# Mutating a helical minibinder against a Vibrio methyltransferase

The target was a SAM-dependent methyltransferase from Vibrio, possibly a single domain of the protein. Its site consisted mostly of loops, together with the C-terminal tail.

Target sequence: MTLQTSRKQVPVSVERLSKLAPNWSYANNILNFGCGKFPDLTEECLTNCHKHSMTVTHFDPSSKAKGVVSNIAEIDSSKRRFCVMLCANVLNMHKDLDAAIADMAKIDFDCAVIQIYEGNRSGKGRKTRDGYQRNEPVSAYLPILTSNFHKFDVTLHRSDKCITIVKGRKYYELDDLED

Starting binder, 77 residues with two helices: MSQAEKLRRAEALREKQQAKMRQDHAHDREQLRQLREEQGDSEAARELKEALEARFEEEDREDEESYRELLERIRNG

A model of the two together, with the target as the first chain:
Amino acid sequence: MTLQTSRKQVPVSVERLSKLAPNWSYANNILNFGCGKFPDLTEECLTNCHKHSMTVTHFDPSSKAKGVVSNIAEIDSSKRRFCVMLCANVLNMHKDLDAAIADMAKIDFDCAVIQIYEGNRSGKGRKTRDGYQRNEPVSAYLPILTSNFHKFDVTLHRSDKCITIVKGRKYYELDDLED
Amino acid sequence: MSQAEKLRRAEALREKQQAKMRQDHAHDREQLRQLREEQGDSEAARELKEALEARFEEEDREDEESYRELLERIRNG
Repeated sequence: MTLQTSRKQVPVSVERLSKLAPNWSYANNILNFGCGKFPDLTEECLTNCHKHSMTVTHFDPSSKAKGVVSNIAEIDSSKRRFCVMLCANVLNMHKDLDAAIADMAKIDFDCAVIQIYEGNRSGKGRKTRDGYQRNEPVSAYLPILTSNFHKFDVTLHRSDKCITIVKGRKYYELDDLED
Repeated sequence: MSQAEKLRRAEALREKQQAKMRQDHAHDREQLRQLREEQGDSEAARELKEALEARFEEEDREDEESYRELLERIRNG
């Protein structure tokens, strides 16, 4: 086993945040949602790619690592807000997307960048050593994300294997007057 | 729902939204203050401050425009 395998854990979307996140130029508070085993590598890349310093918070419910938040109640909207939420290679590991999306919906963010690992794109999920792999193209996630984030602008970036969720500019709608 | 009730709910919604915006702006300013204390006052830090304050002003304008549009729809519907 070589240490080189750990370097493949930095999500490709990190290098593309200046393109994908419209608020990148003034983002100073980043959430690395589902950070995995090597959050330091992602944080180093984020810091080196950004013009100014930022605070990076790492969340992973399965992590025991120092400096990683494992309890979502510590980062939900009642306590914290984030300029950008990076959610890389998380949804593709969940057989049931509803629970994962419900957790994401607890977070106060201005922009989310969702990177999907598509696997073999067969649409046939399978169990893996680390849990599950859905094997779905990124476009398959668009309807459920659009439905759950209807007050946001949800956009498919097929070539980047990403979906972005950006807070909308219409703060008040007639539907908001109903219950 | 009556027009009067819609206006009452719109006013309550605006108060809640503006309180949230003030809280968010305060949070972002505090985050910037902490970063500058740790790393000094640099050109990058100054540019970040200018960008944040410009965004805050834009959000205030967006809020006012959105609220005015809501009131128009209530009055016309």

All structures and binding outcomes here were predicted, with no experimental affinities behind them. Each trial mutated the reference, meaning the best binder so far, and was compared with it.

## S66E

Binder Ser66, in helix 2, hydrogen-bonded to the backbone of target Tyr171 and Tyr172. With glutamate there, computed binding fell sharply. Glu66 reached target Arg169 and Lys170 but kept only the bond to Tyr171. A short hydroxyl side chain probably suited this close approach to the backbone better.

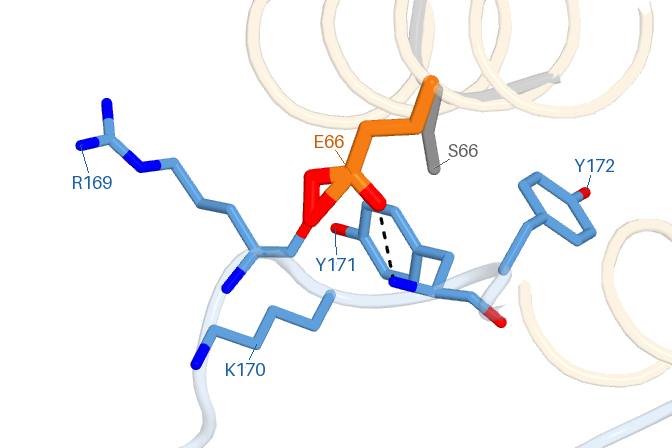
S66E beside target Arg169, Lys170, Tyr171 and Tyr172, with the old side chain gray, the new one orange and target residues blue. In every panel, a dashed line is a polar contact in that particular model; the description keeps to bonds found in a majority of the models.

## A10V/L48K/Y67F

In helix 1, Ala10 grazed target Leu177. In helix 2, Leu48 rested on target Tyr26 and His52, and Tyr67 on Tyr172. The modelled interface deteriorated severely, and no reliable binding arrangement emerged. Placing a charge against aromatic rings may have hurt, but the mutations could not be separated.

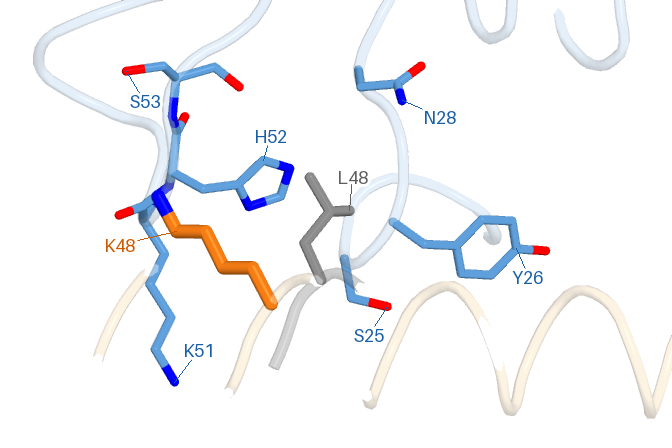
L48K overlaid on the earlier pose, near target Tyr26, Lys51 and His52.

## L35Y/E47F/L70H

Leu35 lay against target Ser53 and Met54, Glu47 formed a salt bridge with target Lys51, and Leu70 nestled along the target's tail from Tyr172 to Leu177. Computed binding dropped steeply, and the binder could not be placed with confidence. Losing the salt bridge or making position 70 polar could each have contributed.

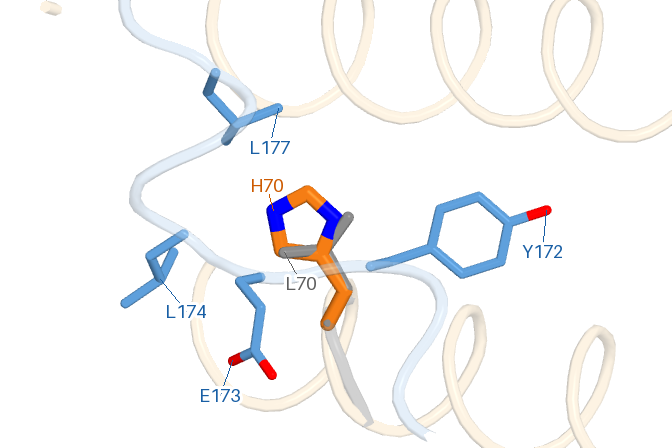
L70H overlaid on the earlier pose, with target Tyr172, Glu173, Leu174 and Leu177.

## L35R/L48I/L70A

This trial replaced the leucines facing target Ser53/Met54, Tyr26/His52 and the tail, respectively. The modelled interface deteriorated greatly. Arg35 only skimmed the target, Ile48 kept His52 but lost Tyr26, and Ala70 retained just Tyr172. Thinner nonpolar packing across these patches was the likely cause.

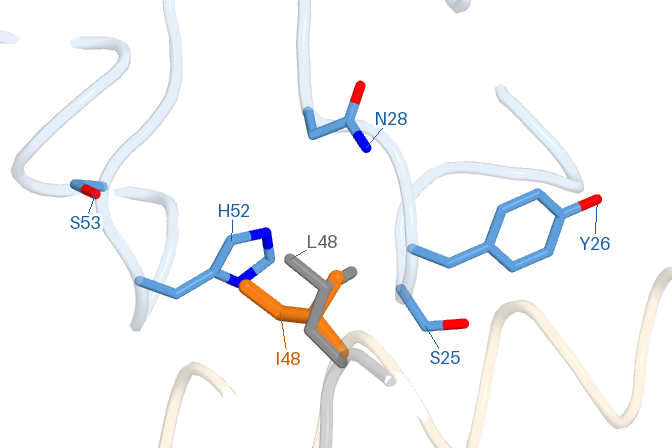
L48I near target Tyr26, Asn28 and His52.

## L52A/R55M/I74L

Binder Leu52 and Arg55 both leaned on target Tyr26, while Ile74 touched target Leu177. Computed binding went down. Met55 still met Tyr26 and Leu74 added target Leu174, but Ala52 hardly reached Tyr26, and binder Lys6 lost Leu177. Those losses may have outweighed the gain.

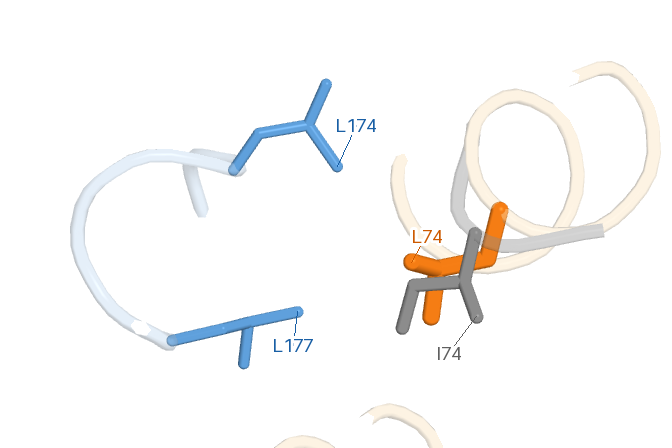
I74L with target Leu174 and Leu177.

## A10L/L35Y/Y67R

Ala10 sat at the edge of target Leu177, Leu35 on Ser53 and Met54, and Tyr67 on Tyr172. The variant suffered a large drop in computed binding and had no dependable pose. Added bulk at 10 or 35, or the lost ring at 67, were possible explanations, but there were no contacts to test them against.

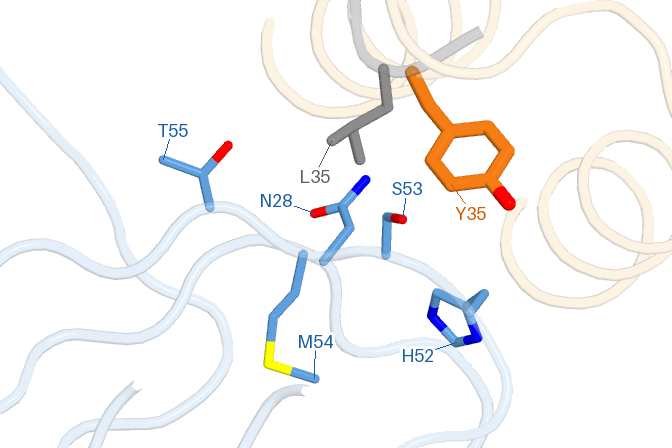
L35Y overlaid on the earlier pose, near target His52, Ser53 and Met54.

## D24E/L48A/E69V

Asp24 formed a salt bridge with target Arg81, close to the like-charged Asp108. Leu48 contacted target Tyr26 and His52, and Glu69 brushed Lys170. Computed binding went far down. Glu24 lost the bridge while staying near Asp108, Ala48 lost Tyr26, and Val69 made no lasting contact. Keeping a repulsion without its compensating attraction plausibly contributed.

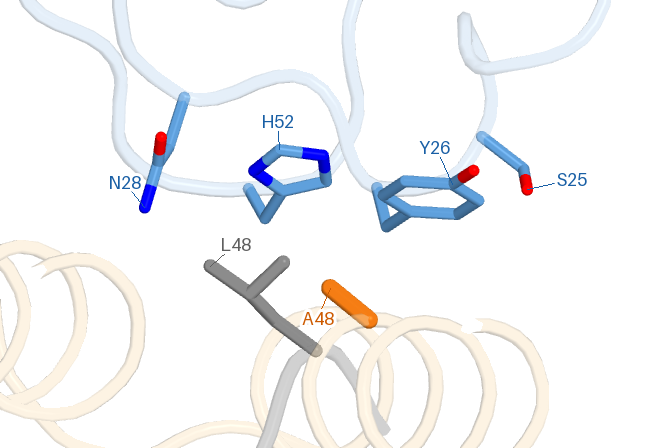
L48A near target Tyr26, Asn28 and His52.

## Q31L/E59D/Y67F

Gln31 touched target Asn28 and hydrogen-bonded to Thr55. Glu59 grazed target Tyr171, and Tyr67 lay on Tyr172. The modelled interface deteriorated. Positions 59 and 67 kept their contacts, while Leu31 gained target His52 but could not hydrogen-bond. Binder Gln39 also lost its bond to Ser53, so weaker polar anchoring may have been responsible.

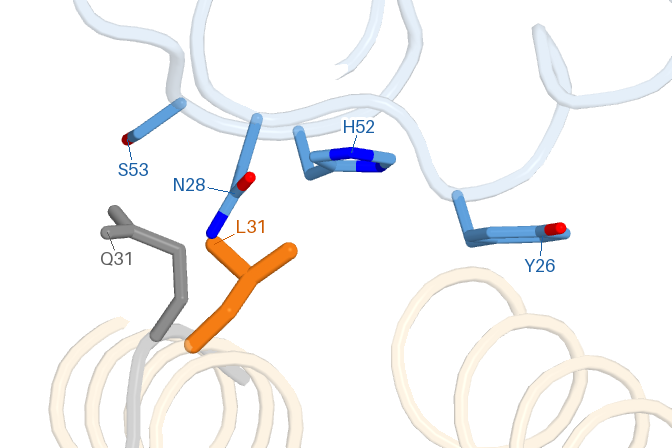
Q31L near target Asn28, His52 and Ser53, with the old binder overlaid on the new pose.

## Q31Y/L48A/E62D

Gln31 met target Asn28 and Thr55, and Leu48 met Tyr26 and His52. Glu62 made a salt bridge with target Arg169 and a hydrogen bond with Tyr171. The modelled interface improved, and all three mutations entered the reference.

Tyr31 lay against target Asn28 and His52 and hydrogen-bonded to the Ser53 backbone. Binder Asp28 and Glu38 gained bonds to target Asn28 and Ser53, respectively. Ala48 made only faint contact, and Asp62 kept its neighbours without either polar bond. Tyrosine's ring and hydroxyl plausibly suited this loop, though no trial isolated it. Since L48A also appeared in a much poorer variant, its own effect remained unclear.

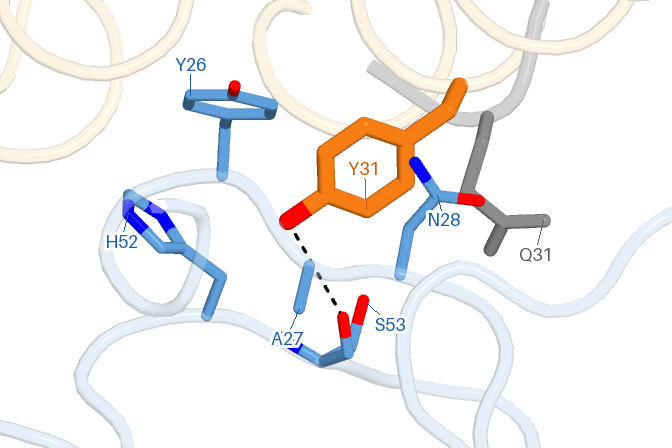
Q31Y near target Asn28, His52 and Ser53, with the old binder overlaid on the new pose.

## D62F

Asp62 rested against target Arg169 and Tyr171 without bonding to either. Phenylalanine raised computed binding and was carried forward into the reference. It touched the same residues, while binder Ser66 gained packing with Tyr171 and Ala48 with Tyr26. An aromatic face probably complemented the arginine and tyrosine better than an unpaired carboxylate had.

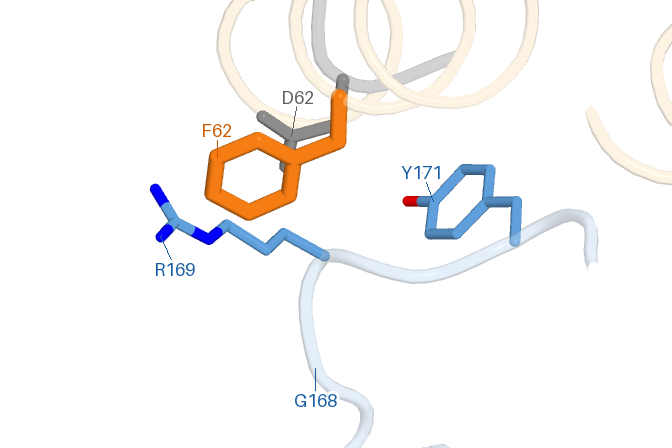
D62F with target Gly168, Arg169 and Tyr171.

## A10G

Ala10 had only marginal contact with target Leu177. Computed binding stayed essentially level, and the reference kept alanine. Gly10 grazed the same leucine, suggesting that the methyl group had added little.

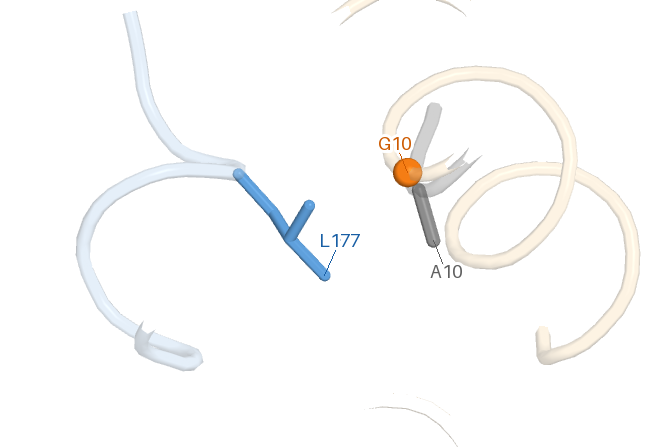
A10G beside target Leu177.

## D63L

Asp63 contacted target Tyr171 and Tyr172 and hydrogen-bonded to the latter. Leucine made the modelled interface deteriorate drastically. The pose shifted, leaving Leu63 on target Leu174, while binder Arg9 lost its bond to Leu177 and Leu13 lost Tyr172 and Asp176. The aspartate's hydrogen bond probably helped hold the tail in register.

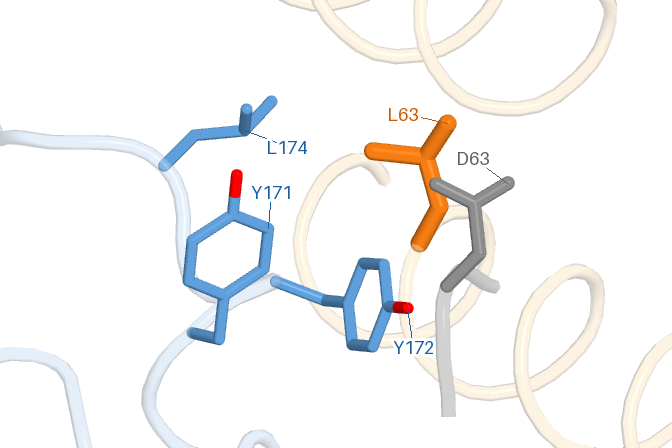
D63L with target Tyr171, Tyr172 and Leu174.

## Q23E/D24Q/H27E

In helix 1, Gln23 skimmed target Lys79, His27 leaned on Arg80, and Asp24 lay against Arg81 near Asp108. Computed binding declined. Gln24 kept Arg81 and removed the like-charge pairing, but neither new glutamate engaged the basic loop steadily. Binder Asp28 also lost its bond to target Asn28. The added charges apparently did not make up for the lost contacts.

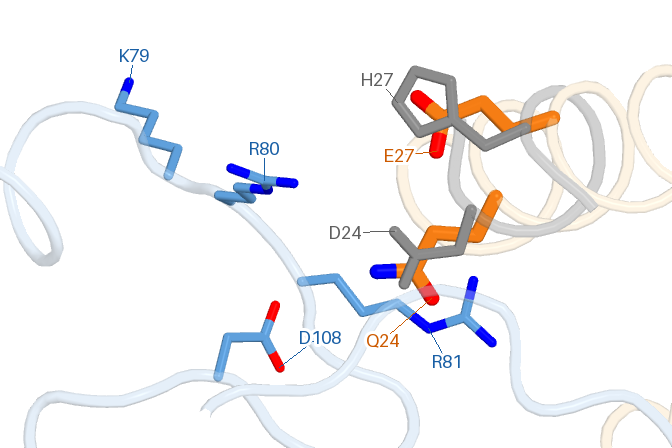
D24Q and H27E with target Lys79, Arg80, Arg81 and Asp108.

## R9I

Arg9 touched target Leu177, hydrogen-bonded to its backbone and formed a salt bridge with Asp179. The modelled interface was about as good with isoleucine, and the reference stood. Ile9 kept only the packing, so the polar bonds at the tail's tip may have been worth little, or were offset by better nonpolar contact.

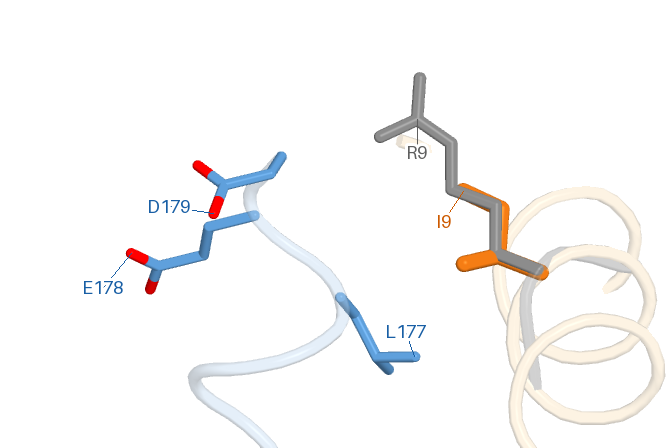
R9I with target Leu177, Glu178 and Asp179.

## S66R

Ser66 lay against target Tyr171 and Tyr172, bonded to the backbone of both. Computed binding plunged with arginine. Arg66 gained a salt bridge to target Glu173 but lost both backbone bonds. As with glutamate, a long charged side chain seemed unable to reproduce serine's close fit.

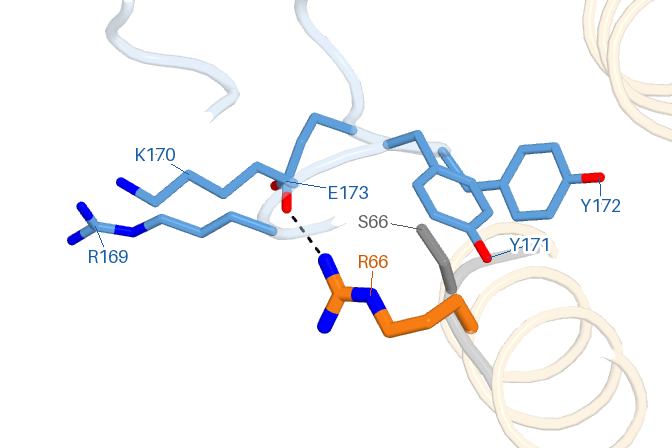
S66R with target Tyr171, Tyr172 and Glu173.

## A10D

Ala10 lay just within reach of target Leu177. With aspartate, the modelled interface deteriorated substantially. Asp10 brushed target Leu174, Asp175 and Leu177, while binder Arg9 lost its backbone bond and Leu13 lost Tyr172 and Asp176. A carboxylate beside this acidic, leucine-bearing tail probably disturbed its seating.

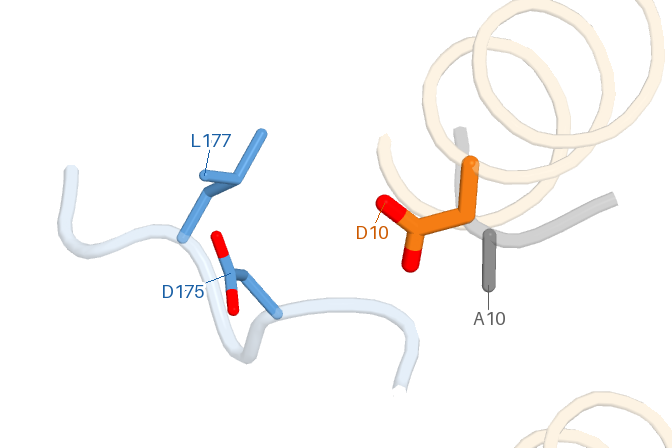
A10D with target Asp175 and Leu177.

## Final design

The best design carried Q31Y/L48A/E62F relative to the start. Its computed binding was higher, and its interface was predicted with confidence.

Final sequence: MSQAEKLRRAEALREKQQAKMRQDHAHDREYLRQLREEQGDSEAAREAKEALEARFEEEDRFDEESYRELLERIRNG

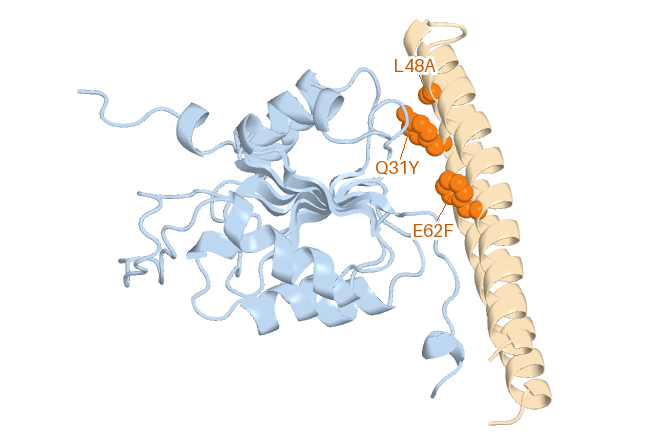
The final complex, with the target pale blue, the binder pale orange and side chains differing from the start as orange spheres.

## What the predictions favored

The clearest preferences lay along target Arg169 to Leu177. The predictions favored an aromatic residue at binder position 62 against Arg169 and Tyr171, Asp63 bonded to Tyr172, and a small Ser66 bonded to the backbone. Binder Leu13, Tyr67, Leu70 and Ile74 supplied the surrounding packing, although none was tested alone. Position 10 accepted alanine or glycine, and position 9 arginine or isoleucine.

Elsewhere, the evidence came from combined mutations. It favored Tyr31 against target Asn28 and His52, with Leu35 alongside, and binder Leu52 on target Tyr26, while alanine could serve at 48. The best design also kept binder Asp28 paired with target Arg81, Glu47 with Lys51, and His27 against Arg80.

The predictions argued against long charged side chains at 66, leucine in place of the hydrogen-bonding Asp63, and aspartate at 10. More tentatively, they disfavored bulk at 10, trimming Leu52 or Leu70, and adding acids near the basic loop at the cost of existing packing.